The surface covered by this nanobody (VHH) is a patch of helices and flanking loops on the lysozyme inhibitor LprI-like N-terminal domain-containing protein from Agrobacterium bohemicum. Every structure and outcome here is a computed prediction, with no experimental check behind it.

Target sequence: MMILALVCPAGAANAQGVCGDAANQRAINECYGTLYKQADSQLQATYDSLRKKLTPEAATRLRDAQRAWVAYKENWCALQSSTVENGSMYPSVLAQCLTQLTNEQLERLTYQNTCVEDVDCWPKR

Starting nanobody: EVQLQASGGGLVQAGGSLRLSCAASGRRPFRAIRAWFRQAPGKEREFVTAISVLTGVASYTDSVKGRFTISRDNAKNTVYLEMNSLKPEDTAVYYCATPRRPNPNLVPSPSQVAYWGQGTQVTVSS

Backbone model:
Amino acid sequence: MMILALVCPAGAANAQGVCGDAANQRAINECYGTLYKQADSQLQATYDSLRKKLTPEAATRLRDAQRAWVAYKENWCALQSSTVENGSMYPSVLAQCLTQLTNEQLERLTYQNTCVEDVDCWPKR
Amino acid sequence: EVQLQASGGGLVQAGGSLRLSCAASGRRPFRAIRAWFRQAPGKEREFVTAISVLTGVASYTDSVKGRFTISRDNAKNTVYLEMNSLKPEDTAVYYCATPRRPNPNLVPSPSQVAYWGQGTQVTVSS
Repeated sequence: MMILALVCPAGAANAQGVCGDAANQRAINECYGTLYKQADSQLQATYDSLRKKLTPEAATRLRDAQRAWVAYKENWCALQSSTVENGSMYPSVLAQCLTQLTNEQLERLTYQNTCVEDVDCWPKR
Repeated sequence: EVQLQASGGGLVQAGGSLRLSCAASGRRPFRAIRAWFRQAPGKEREFVTAISVLTGVASYTDSVKGRFTISRDNAKNTVYLEMNSLKPEDTAVYYCATPRRPNPNLVPSPSQVAYWGQGTQVTVSS
């Protein structure tokens, strides 16, 4: 079985990391864009699953918190990528920021989605 | 307080195979990234591979690409490292680890690790 955790373009320089084999900036941008889409898709799935388990009040609070978090993520990453926003690196710097925040939110929601009989577990129906 | 238990090391001839396991217990804080590092005698710990148990995305250092495969079994909170075509240069103590933050490129340095497991010895004879 090939070492295939993610389909990214192969490259010659610095072959470490998920996007380390990318041959040029366009390939790097595509690789990080794909990582973001994967993280975002997993977050949506986890959010949907968790919302169905929660009591109606907790589900409403989660929805409101998630909407605020999305706004935060978009504004924060716009700021973080602003130093390169006119350059060829912009899509990758933006996608890396978005992926980092999305992975962190995914860790939080995944804990709650699998949480059983802990004082920290959100109310479930 | 995550606890990590690595197992599966041993002595194997060059060209052989081994499968390492890293079982995680405890869930606070939850960490999505599992990594393997190794340390050969007289060397510093070096990154080998990592996986996100949430997305399945994995990364490998160049010297093991095509020979090693990291995988996950979320039902058992365990990740596996299948090592094939082993070389004497792969001889090391292998450590599983959880990085503090889930970086997108999945290449943590030792200073970025929150929790280390105990090591398991892999010895590849010629």

The patch takes in the target's loop around Q16 to D21, helical stretches around L35 to Q42 and Q96 to Y111, and the loop carrying D118 and D120. Residues are numbered sequentially along each chain, without an antibody numbering scheme. Swaps are always in the binder, and each design is compared with the parent sequence, the best so far.

## Design 1: V57M

V57, in CDR2, rests against target L6, V18 and L35. With methionine there, predicted binding is weaker. M57 keeps only target L35, and binder V107 loses touch with target Q16. A compact, branched side chain probably fits this hydrophobic spot better than a long, flexible one.

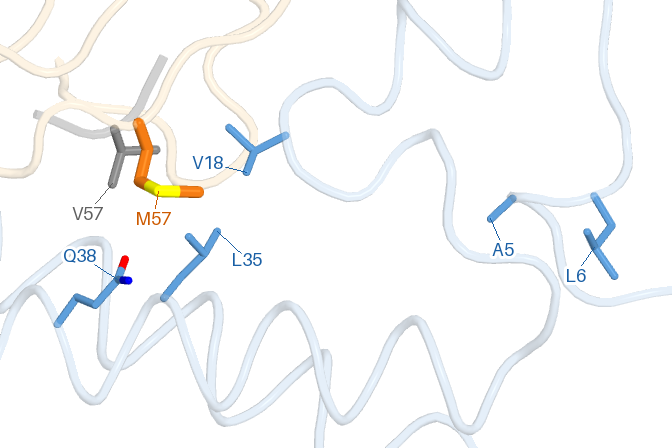
V57M near target L6, V18 and L35, with the old side chain in gray, the new one in orange and target residues in blue. These views use one predicted model apiece and draw its polar contacts as dashes; the text follows the consensus of the predictions, so the two can differ.

## Design 2: L54R/G56L

Both swaps are in CDR2, where L54 lies against target L106, E107 and T110, and G56 makes no consistent contact. The pair is computed to be strongly unfavorable. No reliable complex emerges, so there are no new contacts to read. Arginine may suit the leucine's site poorly, or the loop may need glycine's flexibility.

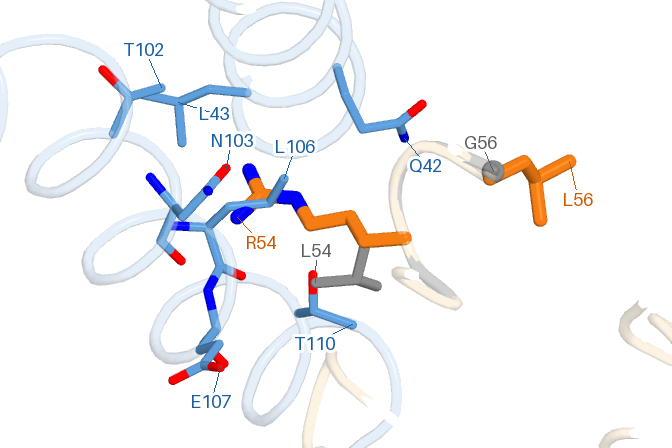
L54R/G56L overlaid on the parent's pose, near target L106, E107 and T110.

## Design 3: L106F

The binder's L106, in CDR3, leans on target V18. Predicted binding weakens with phenylalanine. The ring finds no lasting partner, and framework residue T61 loses its hydrogen bond to target Q16. A flat, rigid ring seems less able than leucine to settle against the small valine.

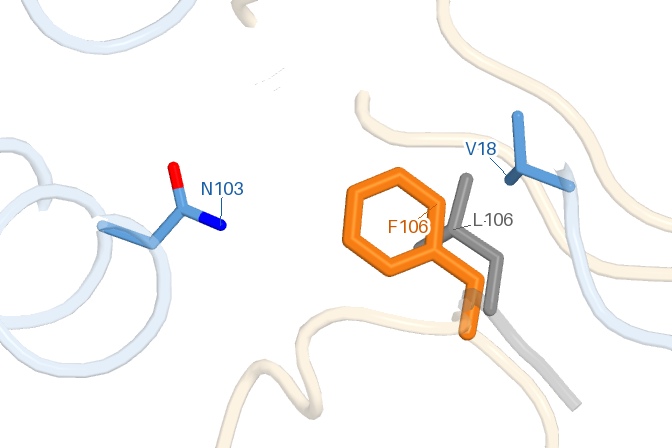
L106F beside target V18 and N103.

## Design 4: N105Q

N105, in CDR3, forms a backbone-to-backbone hydrogen bond with target V18. The swap is computed to be favorable. Q105 keeps that bond and adds another to target Q96, while binder F30 picks up target Y111. The extra methylene likely brings the amide within reach of Q96. N105Q enters the parent sequence.

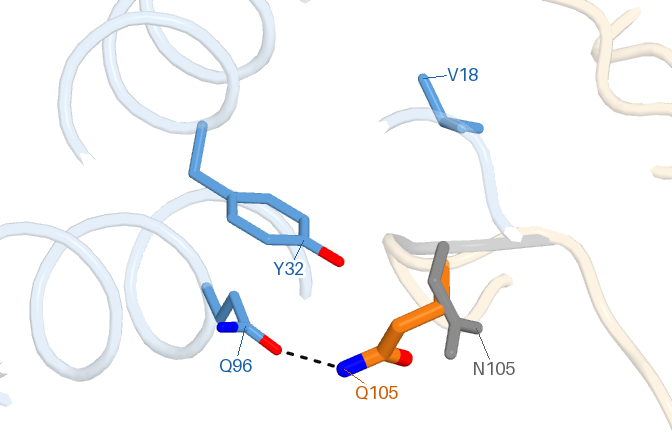
N105Q among target V18, Y32 and Q96.

## Design 5: F30W/P102S

F30, in CDR1, covers target E107, T110 and Y111. P102, in CDR3, sits against target N103, E104 and E107, with a backbone hydrogen bond to that N103. Predicted binding is much weaker after the two swaps.

W30 loses target Y111, S102 trades the proline's contacts for a backbone bond to target Q100, and binder P104 leaves target T99. Losing proline's rigidity may unsettle CDR3, though the larger ring at 30 could also contribute.

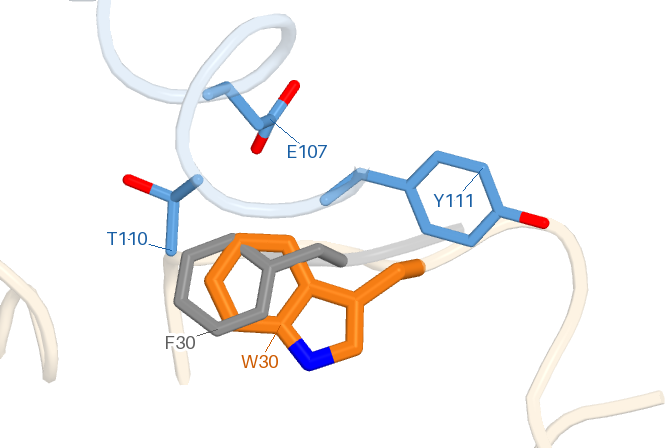
F30W against target E107, T110 and Y111.

## Design 6: R27F/Q105I

R27, in CDR1, only grazes target Y111 and T114, while Q105 hydrogen-bonds to target V18 and Q96. This combination is computed to be highly unfavorable.

F27 just brushes target Y111. I105 nestles among target V18, Y32 and L35, but its backbone bond moves to target A15 and the Q96 bond disappears. Binder R101 also loses its salt bridge to target E104. The new hydrophobic contacts may pull CDR3 out of register, although the effect of R27F cannot be separated out.

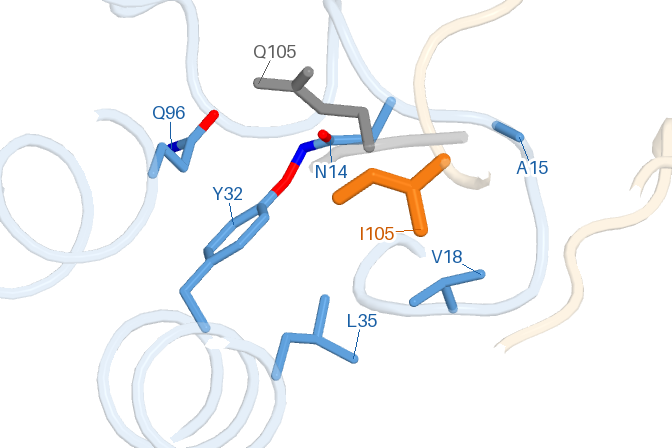
Q105I with target A15, V18, Y32, L35 and Q96.

## Design 7: R27E/R31S

These CDR1 arginines make only light contact, R27 with target Y111 and T114, and R31 with target E107. Replacing them leaves predicted binding far weaker, and the complex cannot be placed with confidence. The swaps remove positive charge and add negative charge near target E107 and D120, so electrostatics is a plausible cause.

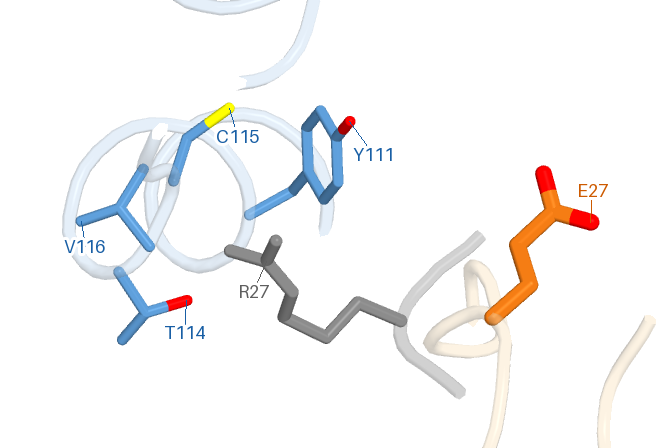
R27E overlaid on the parent's pose, near target Y111 and T114.

## Design 8: L54W/P104Y

L54 touches target L106 and T110, and P104, in CDR3, lies across target Q96, T99 and Q100. The two swaps are computed to be very unfavorable, with no dependable binding mode. Either large aromatic ring could crowd a site where a smaller side chain already meets the helix.

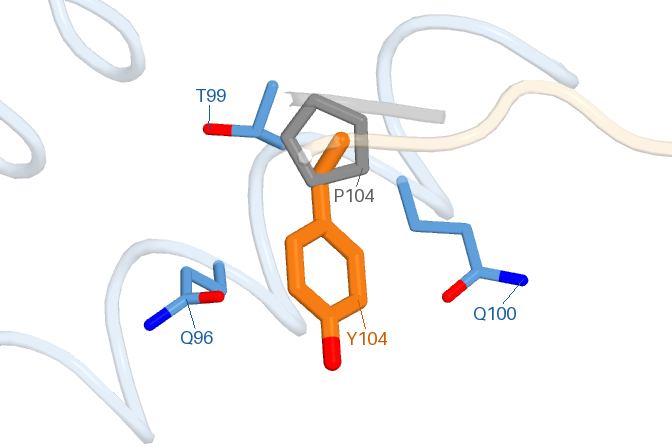
P104Y by target Q96, T99 and Q100.

## Design 9: R27E/R31P

In the parent sequence, R27 skims target Y111 and T114, and R31 skims target E107. Predicted binding drops sharply with these swaps, and the placement is again uncertain. Proline may distort CDR1, but the shared feature with design 7 is glutamate at 27 and no arginine at 31, which again suggests charge.

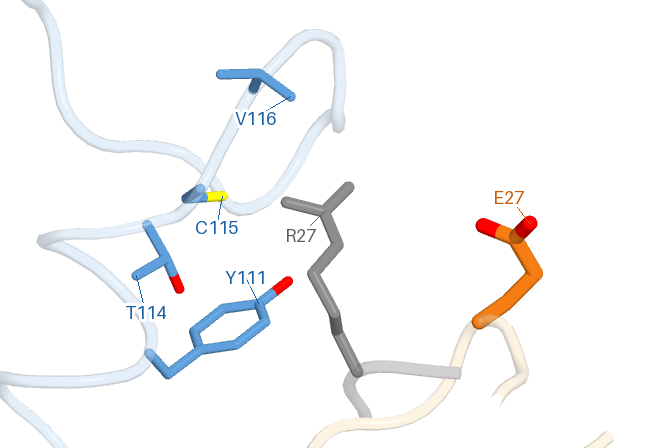
R27E superposed on the parent's pose, with target Y111, T114 and V116.

## Design 10: P104Q

This design changes only P104, whose ring meets target Q96, T99 and Q100. The swap is computed to be strongly unfavorable. Q104 holds on to target Q96 alone, and binder P102 loses its backbone bond to target N103. A new contact between binder D62 and target N14 does not compensate. Proline probably both fits the helix surface and holds its neighbors in position.

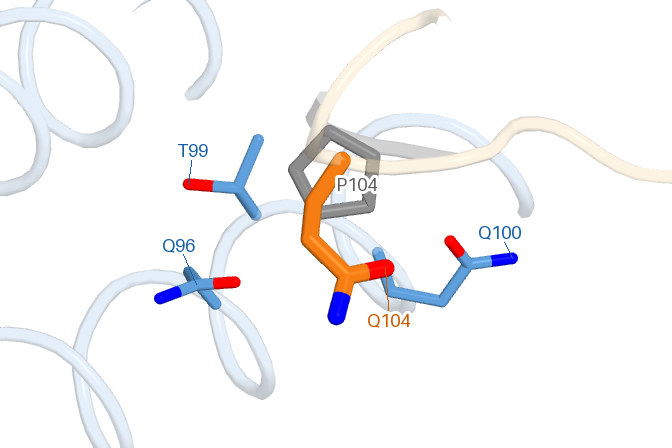
P104Q facing target Q96, T99 and Q100.

## Design 11: T55I/V107L

T55, in CDR2, lightly touches target Q38, A39, Q42 and L106. V107, in CDR3, lies along target Q16 and G17. Together the swaps make predicted binding stronger.

I55 settles against target A39, and L107 extends the valine's contacts to target A15. Each adds a little nonpolar surface at a loosely filled spot, and either may account for the gain. The parent sequence now carries T55I/N105Q/V107L.

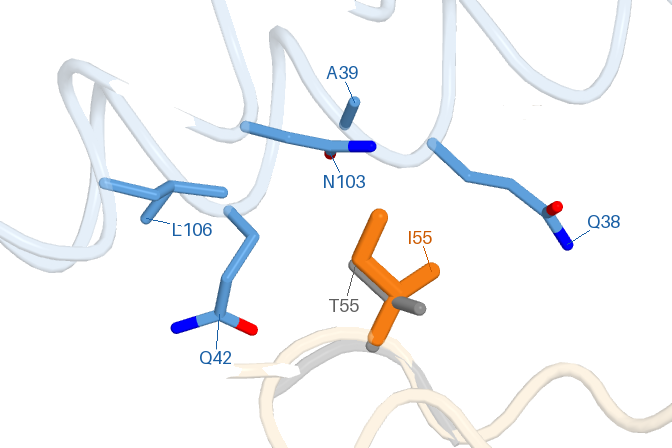
T55I among target Q38, A39, Q42 and L106.

## Design 12: I55D

I55 rests on target A39. With aspartate in its place, predicted binding is far weaker, and no trustworthy complex forms. Threonine and isoleucine are both accommodated here, so the likely problem is a charge partly buried near target A39 and L106, or the loss of their branched shape.

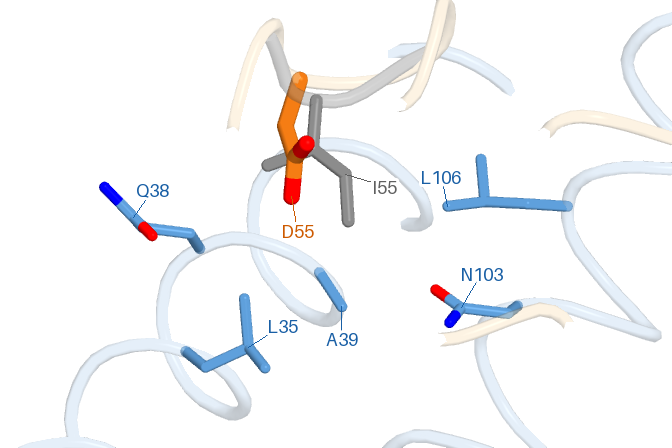
I55D overlaid on the parent's pose, near target Q38, A39 and L106.

## Design 13: F30Y/S59Q

F30 now touches target T110, and S59, in CDR2, sits against target G17 and V18. The pair is computed to be markedly unfavorable. Both new side chains keep those partners. Binder Q105 gains target Y32, while binder N103 loses a hydrogen bond to target Q100. These small changes do not explain so large a loss.

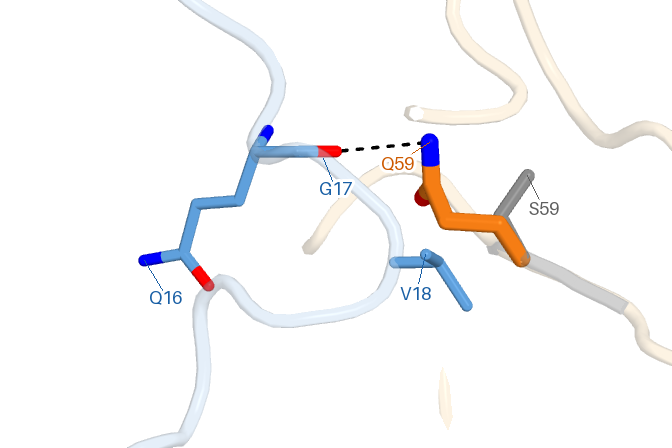
S59Q alongside target Q16, G17 and V18.

## Design 14: L54R/P104I

L54 contacts target L106, E107 and T110, and P104 contacts target Q96, T99 and Q100. Predicted binding falls steeply, and the binder has no well-defined position. Design 10 makes the loss of proline a likely contributor. L54R also appeared in design 2, but has not been tested alone.

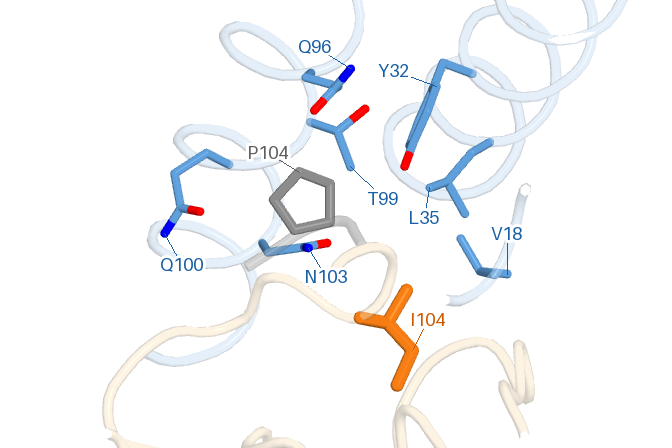
P104I superposed on the parent's pose, near target Q96, T99 and Q100.

## Design 15: Q105N/L107R

Q105 hydrogen-bonds to target V18 and Q96, and L107 lies along target A15, Q16 and G17. This pair, which restores the original asparagine, is computed to be favorable.

N105 keeps only the V18 backbone bond, and R107 hydrogen-bonds to target Q16. The binder repositions, bringing R27 and R28 into salt bridges with target D120. Binder L54 moves from target T110 to N103, while I55 leaves target A39 and P102 leaves target E107.

The new polar contacts probably outweigh those lost. Since glutamine was preferred in design 4, the better residue at 105 may depend on its neighbors. Both swaps enter the parent sequence.

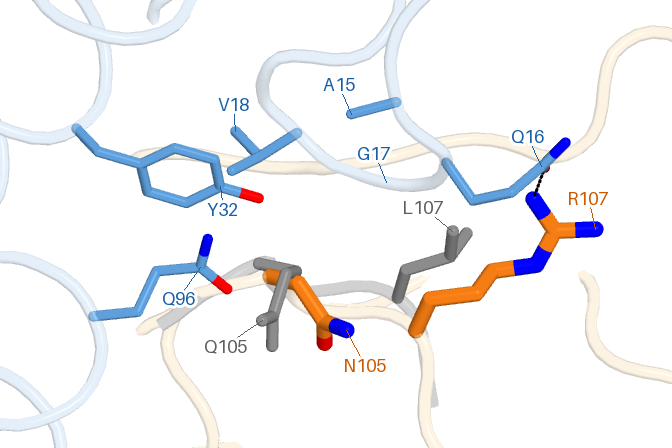
Q105N/L107R with target Q16, G17, V18 and Q96.

## Design 16: S59G/P102H

S59 sits against target G17 and V18. P102 touches target N103 and E104 and bonds to the former through its backbone. The swaps leave predicted binding much weaker.

G59 hardly reaches its partners. H102 still touches target N103 and E104 and gains a hydrogen bond to E107, but the backbone bond is gone, and binder R101 loses target Q100. Either swap could loosen its loop.

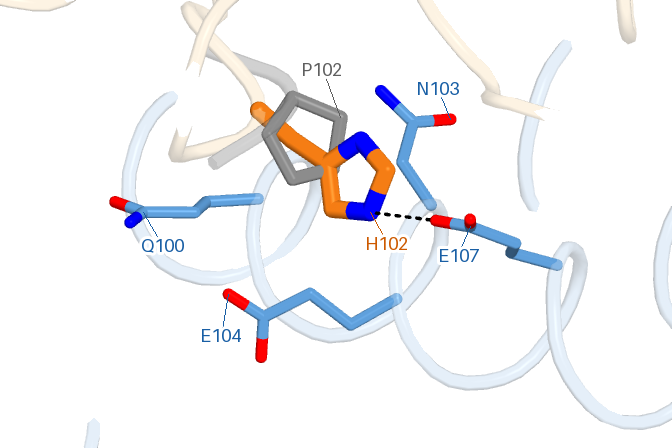
P102H near target Q100, N103, E104 and E107.

## Design 17: G56A/S59W

G56 has no regular partner, while S59 meets target G17 and V18. The result is computed to be very unfavorable. A56 makes no lasting contact and W59 keeps the serine's partners, but the binder moves. R27 loses its salt bridge to target D120, L54 slides from target N103 to T110, and I55 from target Q38 to Q42. Tryptophan's bulk may force the movement, or alanine may strain CDR2.

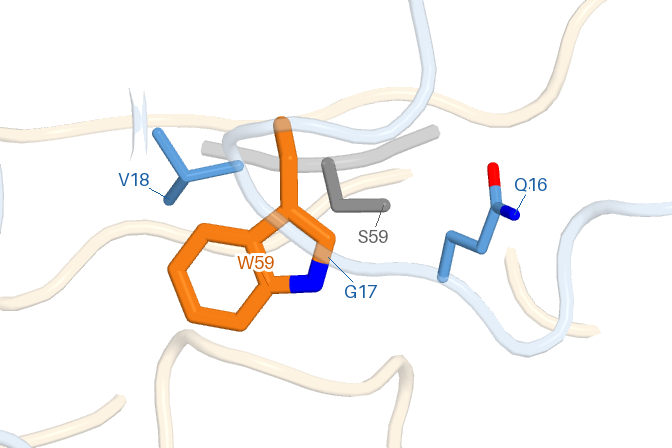
S59W against target Q16, G17 and V18.

## What the predictions favor

Design 15 is the best overall, differing from the start only by T55I/V107R. Its interface is modelled with confidence, and its predicted binding is much stronger than the starting nanobody's.

Final nanobody: EVQLQASGGGLVQAGGSLRLSCAASGRRPFRAIRAWFRQAPGKEREFVTAISVLIGVASYTDSVKGRFTISRDNAKNTVYLEMNSLKPEDTAVYYCATPRRPNPNLRPSPSQVAYWGQGTQVTVSS

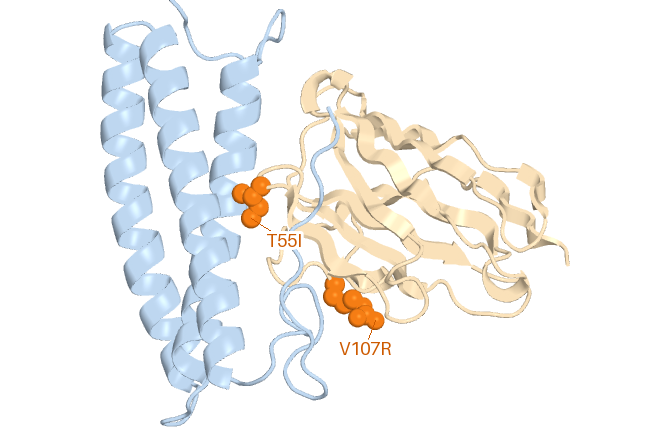
The final complex, with the target in pale blue, the binder in pale orange and the side chains changed from the start as orange spheres.

Along the target helix from Q96 to E104, the predictions favor a rigid CDR3, with binder P104 lying flat, P102 bonded to target N103 and R101 paired with target E104. At the target's Q16 to V18 loop, they favor an amide residue at binder 105 with its backbone bonded to V18, leucine at 106 and arginine at 107.

In CDR2, moderate aliphatic side chains suit the target: binder L54 against N103 and L106, I55 against Q38, and V57 against V18 and L35, with G56 and S59 staying small. The target's acidic residues appear to want positive partners, with binder R27 at D118 and D120, R28 at D120, and K65 at D21. Binder F30 and A32 complete the contact around target E107.

The clearest swaps to avoid, each computed alone, are I55D and P104Q, followed by V57M and L106F. The predictions also disfavor replacing P102, making CDR1 more acidic, and adding bulk at 30, 54, 56 or 59, though that evidence comes only from paired swaps.